# Fitting a helical minibinder to a site-specific integrase

The binder covers a patch of a site-specific integrase where several helices and their connecting loops meet. Arginine, lysine and histidine side chains lie beside leucines and aromatic rings, giving a surface that is partly basic and partly hydrophobic.

Target sequence: MLTDAEIAKFWSAASAERAEFGALVKLLLLTGCRLNEVAGMTSGELSDDRMTWSIPGARTKNGRPHLVPLAPLAQQILGNVRETDTAAGQSYIFSTTDGISHVSGWSKIKARMDDRMKIPHWRLHDLRRTAATGMAEIGIAPHIVEAALNHISGAKAGVAGVYNRAQYSAEKKAALARWAQHVSGVIDGGVANVVPLGNRRR

Starting binder, 78 residues: SPSIEEIIEELEEILSEGDYDKLDDLAHELAMFVDLNVDETKKLVEFFKKNGLQEYYEMHKVVLKAKIKEDEEEEKNQ

The two are predicted to dock like this:
């Protein structure tokens, strides 16, 4: 898990890299989504106004569709990535490799980030844990954090998954917006003038 | 950087905890973002095979094949 100081170093290091990689890892932090979910994002999964990202169940680990509200900061980050138009009408937002030649290119980018950040060893999964813990620390209720992460608890898959569906859309949107405001304050050194809903002074 | 032994120990802990989300993310990170040599990659492939993790076994076999090819090209150029 990254501290606030480490988030600032992470954001600076990500900003110095290729737009596709930098945007990918920043979205891992802002959404708490899984690496393969963000890396596989396509233009067809984004709403026309880019305020909502819809992950089909076939692309989630638990088979549940996941609606991800995108805070203004997340929308800005997506705006920095050049879209590729195709005749098929749907394209990956981030470069993905179908094979072997791209794996070493991405590992070199991560190594450069590590050299810039100079923090204890960290993994991309730490960004999801940082989002989860960070949302809880700013006062977001545990079940809303779980909903934002599309987390299914326990061995109650199937029937339990059915009755938990489609709830908390407004609460997820508010939670991810508050988390993005917190991250904005960390990376801007606290110059934001927005008053968060909830207790920002604790 | 962590050694391959430390990485496998981490994978074993994650697997024993049943945290399959964390397992999936680490397996993808290792394929995309961690620069391992041929011998280290062989150890990962064997770990995934031994534990019946078919998806990650196939994923990392592709990575291994690429790294062997890279080593063969370097040997030819010497």

The binder meets this surface mainly through its second helix. Every structure here is a prediction, and every statement about binding is drawn from those predictions, with no measurement behind it. Each mutant is compared with the reference, the best design up to that point. All replacements are in the binder.

## Helix 2 and the target surface around L35 and R123

L26Y+H28Y+V34I changes two helix 2 residues and one in the following loop. L26 rests against target R123, H28 lies on target N36, and V34 only grazes target S107 and R123. The combination is computed to be favorable and becomes the reference. Y26 adds a hydrogen bond to R123, Y28 covers target L35 as well as N36, and I34 reaches target K110. Larger side chains plausibly fill the interface better, though no single replacement can take the credit.

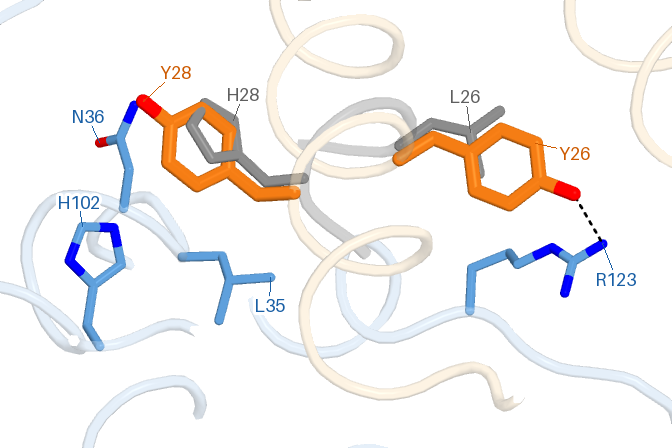
H28Y and L26Y near target L35, N36, H102 and R123, with old side chains in gray, new ones in orange and target residues in blue. Only one of the repeated predictions is pictured each time, with dashes for its possible hydrogen bonds; the description keeps to bonds found in a majority of the models.

D25N turns a helix 2 carboxylate into an amide. The aspartate hydrogen-bonds to the backbone of target L35 and to target H125, against which it also rests. The change is computed to be strongly unfavorable, and the binder has no reliable placement. Asparagine is nearly the same size, so the likely loss is the charge or an oxygen that accepts hydrogen bonds.

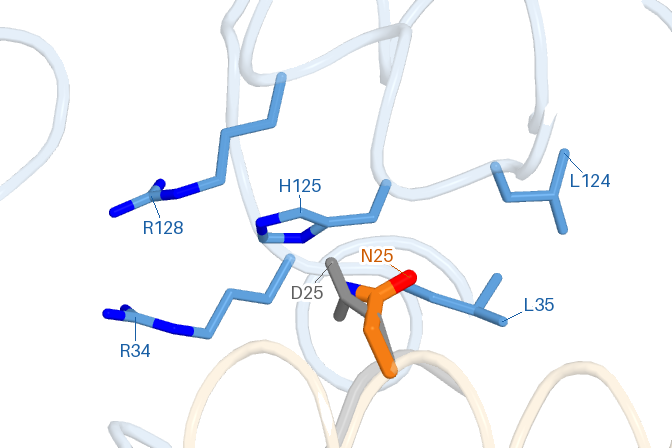
D25N beside target R34, L35, L124, H125 and R128.

One turn along, E29Y replaces a glutamate that lies against target R123 and L124 and hydrogen-bonds to the L124 backbone. This too is computed to be highly unfavorable, with no dependable model of the complex. A bulky, neutral ring probably cannot reproduce the carboxylate's approach to the backbone.

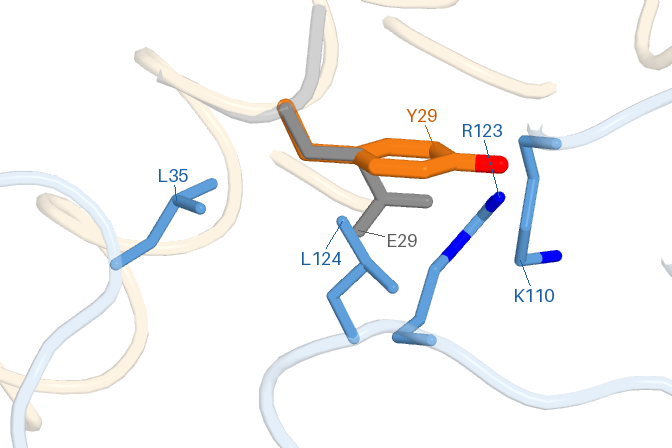
E29Y, overlaid on the reference pose, with target L35, K110, R123 and L124.

D24E lengthens a helix 2 acid that hydrogen-bonds to target N36. The computed effect is essentially neutral, and the reference keeps D24. E24 preserves that bond and forms a salt bridge with target K61, while binder D21 loses its bridge to target R128. The gain and loss may cancel.

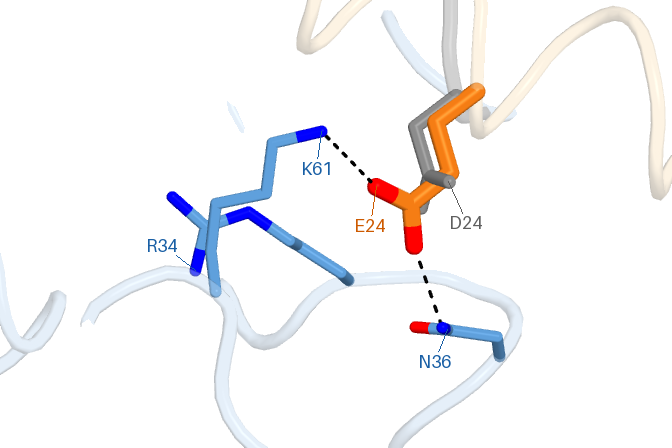
D24E with target R34, N36 and K61.

E10Q+Y28K+F33W alters a salt bridge from helix 1 to target R123, the ring lying on target L35 and N36, and a phenylalanine nestled among target V25, L35, W106, I109 and L124. Together they are computed to be very unfavorable, and the binder's position becomes uncertain. Losing an acid, adding a lysine near a basic surface and crowding a hydrophobic pocket could each contribute.

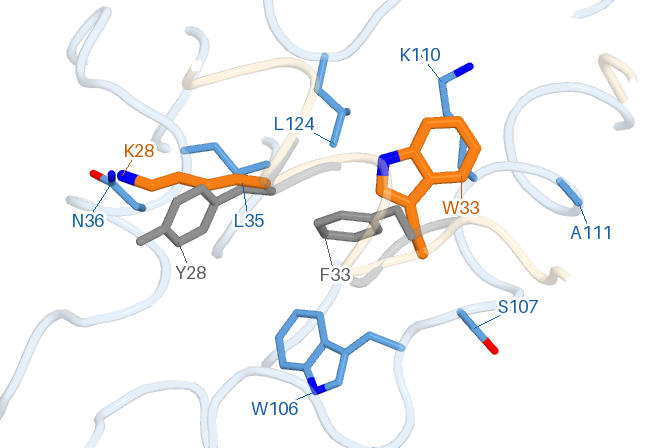
F33W and Y28K, overlaid on the reference pose, near target L35, N36, W106, K110 and L124.

D25S puts a small hydroxyl group in place of the aspartate that bonds to target H125 and the L35 backbone. The result is computed to be sharply unfavorable. Serine still touches H125 but makes neither hydrogen bond, and new contacts from binder E29 and F33 to target K110 do not compensate. As with asparagine, polarity alone seems insufficient.

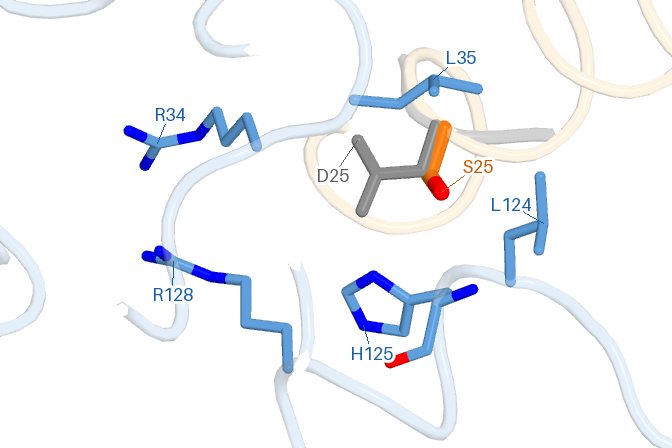
D25S with target R34, L35, L124, H125 and R128.

## Helix 4 and the two ends of helix 2

A66E introduces an acid in helix 4, where the alanine has no consistent contact with the target. It is computed to be favorable, and the reference now carries E66. The glutamate makes no stable contact either. Elsewhere, binder E29 gains a salt bridge to target K110 and Y28 a hydrogen bond to target N36, while backbone bonds to target S107 disappear. Extra negative charge may suit the basic surface, but the contacts offer no direct explanation.

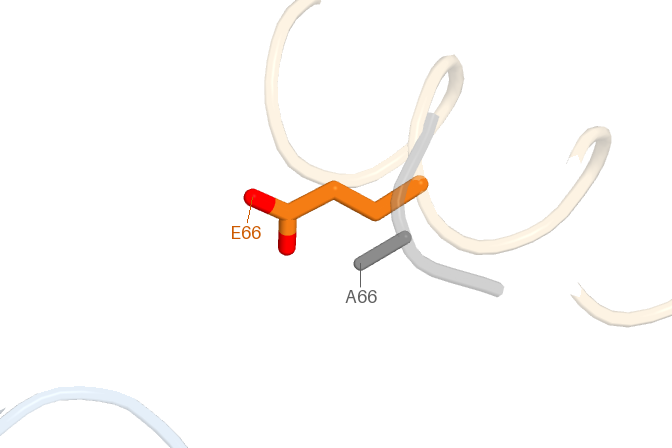
A66E, with no target residue near enough to be drawn.

K22Y+M32W acts at both ends of helix 2. K22 lies on target H125, close to the positive charge of target R129, and M32 touches target A39, H102, V103 and W106. The pair is computed to be favorable, and both replacements enter the reference. Y22 spreads across R123, H125 and R129 of the target, whereas W32 touches only V103. Trading charge repulsion for aromatic packing is an appealing explanation, although the two replacements are not separated.

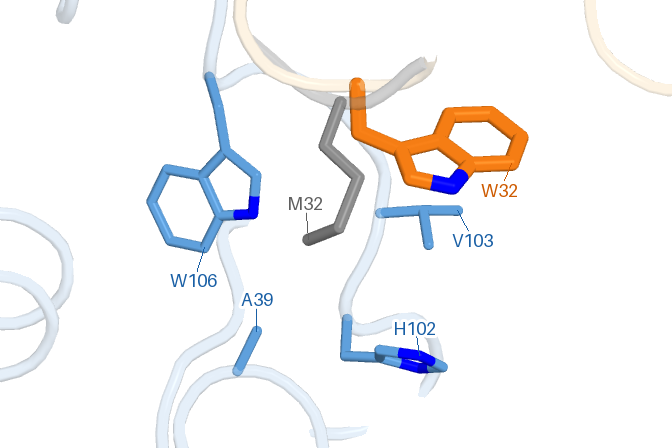
M32W among target A39, H102, V103 and W106.

## The middle of helix 2 and its flanking contacts

D25P replaces the aspartate that now both touches and hydrogen-bonds to target L35 and H125. The mutant is computed to be severely unfavorable and yields no trustworthy pose. Like the other replacements here it removes the carboxylate, and proline may also distort the helix.

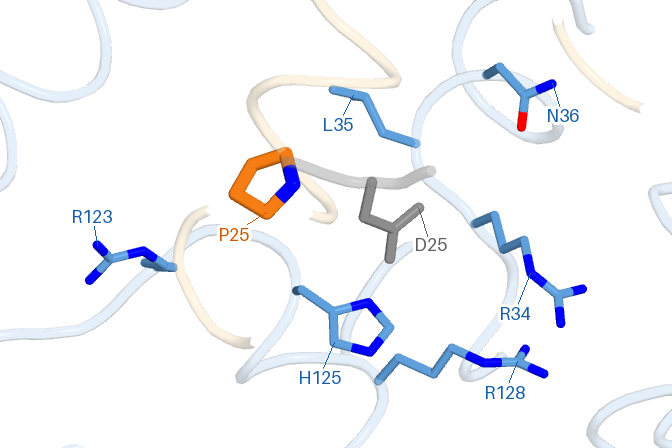
D25P near target R34, L35, H125 and R128.

E10Y+D21Q+E55D changes acids in helices 1, 2 and 4. On the target, E10 pairs with R123, D21 with R34 and R128, and E55 with K61. The outcome is computed to be strongly unfavorable. All these salt bridges vanish: Y10 lies on target R123 and H125 and hydrogen-bonds to the latter, Q21 touches target H151, and the shorter D55 has no lasting partner. Binder D25 also loses its bond to H125. The new contacts apparently cannot replace the charge pairs, though the individual costs are unknown.

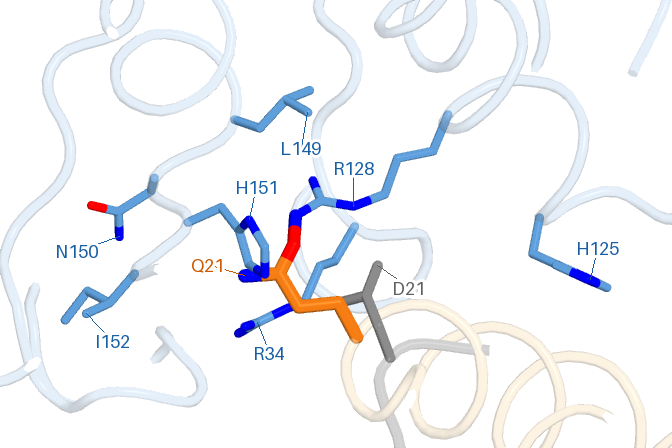
D21Q near target R34, H125, R128 and H151.

In E29K+F33R, basic residues replace the glutamate that engages target K110 and the L124 backbone, and the ring surrounded by target F21, L24, L35, W106 and L124. This is computed to be highly unfavorable, with no well-defined bound arrangement. K29 would probably repel K110, and R33 would bring a charge into a hydrophobic pocket.

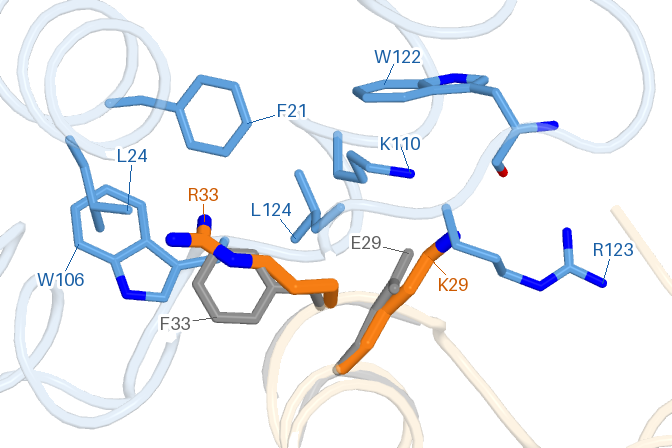
F33R and E29K, overlaid on the reference pose, near target F21, L24, W106, K110 and L124.

Y22L+E29R exchanges the ring covering target R123, H125 and R129, along with the acid paired to target K110. Once more the change is computed to be very unfavorable, and no convincing pose emerges. Losing the carboxylate could suffice, as E29Y suggests, so little can be concluded about L22.

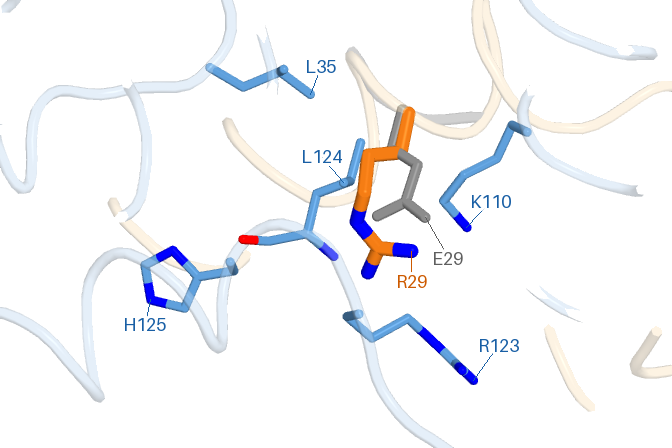
E29R, overlaid on the reference pose, with target L35, K110, R123, L124 and H125.

Y28H+W32M+Q54E restores two starting residues and adds an acid to helix 4. Y28 covers target L35, N36 and A39 and hydrogen-bonds to target H102; W32 touches target V103, and Q54 has no regular partner. The combination is computed to be unfavorable. H28 bonds to N36 but gives up A39 and H102, M32 shifts to L35 and A39 with a backbone bond to target S107, and E54 stays unengaged. The larger rings may suit this edge better, but the cause is not isolated.

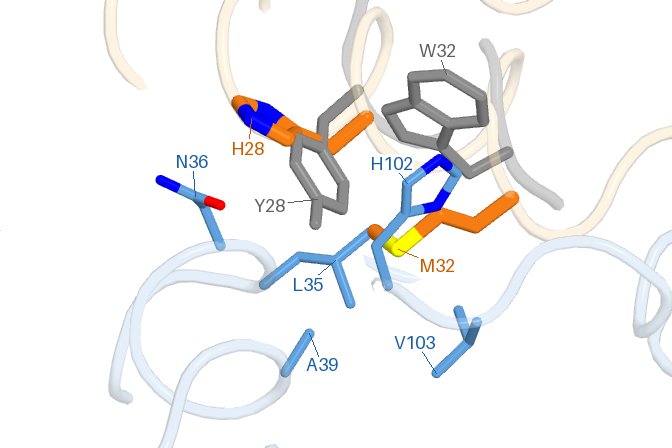
W32M and Y28H with target L35, N36, A39, H102 and V103.

E29I places a branched hydrocarbon where glutamate bridges to target K110 and bonds to the L124 backbone. On its own, it is computed to be severely unfavorable, leaving the binding mode unresolved. Isoleucine can make neither polar interaction, which suggests that hydrophobic contact with L124 is not enough.

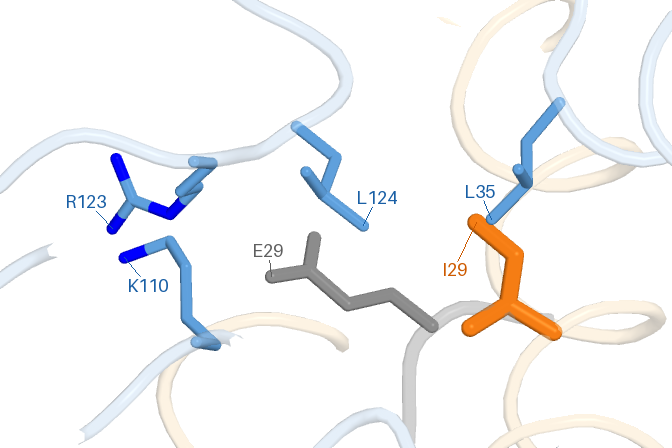
E29I beside target L35, K110, R123 and L124.

D25K+Y26F reverses the charge facing target L35 and H125 and removes the hydroxyl from the ring on target R123. The pair is computed to be strongly unfavorable, and the binder cannot be placed with confidence. Given the single replacements of D25, the lysine is the likelier cause; the effect of F26 remains unknown.

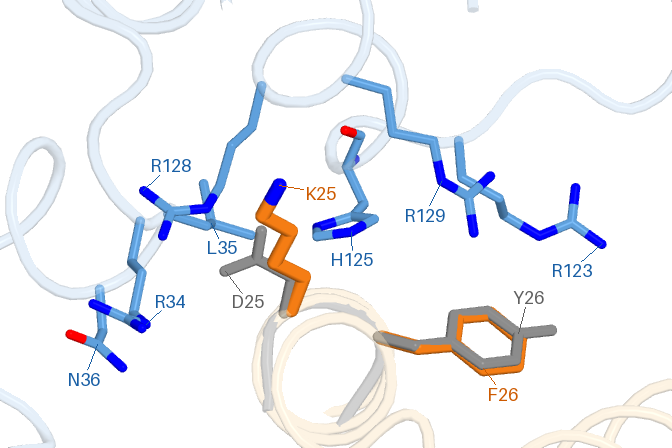
D25K and Y26F, overlaid on the reference pose, near target R34, L35, R123, H125 and R128.

## The contacts around target N36 and W106

D24E+F33V lengthens the acid that meets target N36 and K61 and shrinks the residue set among target F21, L24, L35, W106 and L124. This mutant is computed to be unfavorable. E24 keeps the K61 salt bridge but loses N36, and V33 reaches only W106 and K110 on the target. Since D24E alone made little difference in an earlier reference, an underfilled pocket is the more probable reason.

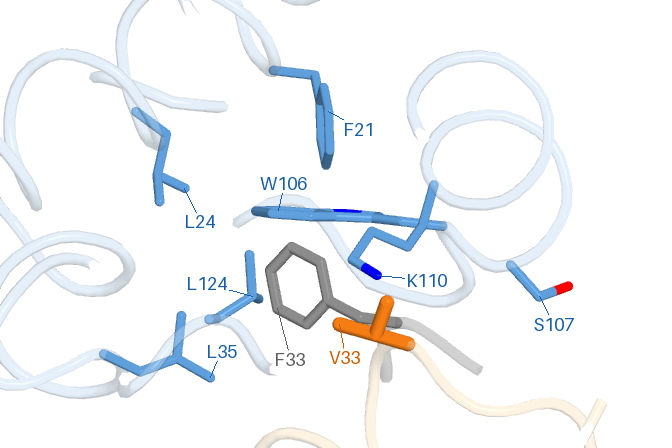
F33V with target F21, L24, L35, W106, K110 and L124.

Y28T+E29V substitutes short, branched residues for the ring spanning target L35, N36, A39 and H102 and the acid engaging target K110 and L124. It is computed to be highly unfavorable, with no credible docked structure. The missing carboxylate could again account for this, and branching next to the backbone may also weaken the helix.

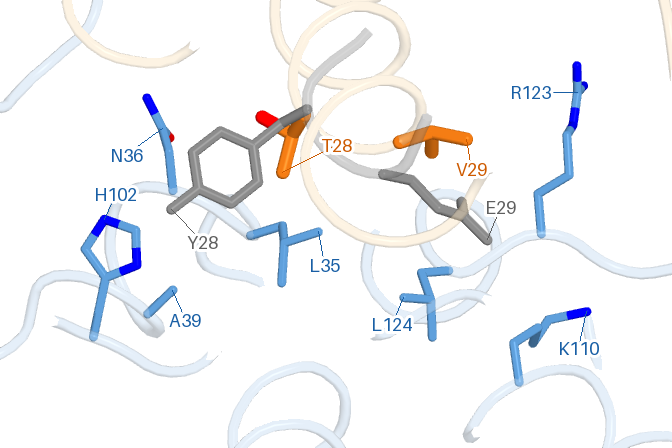
Y28T and E29V, overlaid on the reference pose, near target L35, N36, H102, K110 and L124.

## What the integrase surface favors

The best design is the start with K22Y+L26Y+H28Y+M32W+V34I+A66E. It is computed to be far more favorable than the start, and its interface is predicted with confidence.

Final binder: SPSIEEIIEELEEILSEGDYDYLDDYAYELAWFIDLNVDETKKLVEFFKKNGLQEYYEMHKVVLKEKIKEDEEEEKNQ

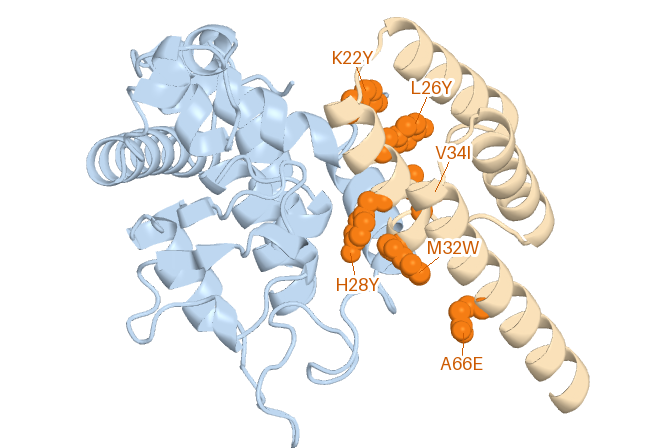
The final complex, with the target in pale blue, the binder in pale orange and the side chains that differ from the start as orange spheres.

The predictions favor a helix anchored by carboxylates that hydrogen-bond to the target's backbone. Binder D25 meets target L35 and H125, and binder E29 meets target L124 and K110. Every mutant that replaces either is computed to be much less favorable. Next to them, binder F33 fills the hydrophobic pocket around target W106, and mutants carrying valine, tryptophan or arginine there all do worse, although each has other changes too.

Around this core, the models favor aromatic residues at binder positions 22, 26, 28 and 32, on evidence from combined replacements. They also favor keeping binder E10, D21 and E55 paired with the target's arginines and K61. Position 24 appears to accept either acid, and E66 helps without a direct contact. The predictions argue against removing the central carboxylates, shrinking or charging the pocket residue, and pointing positive side chains at this basic surface.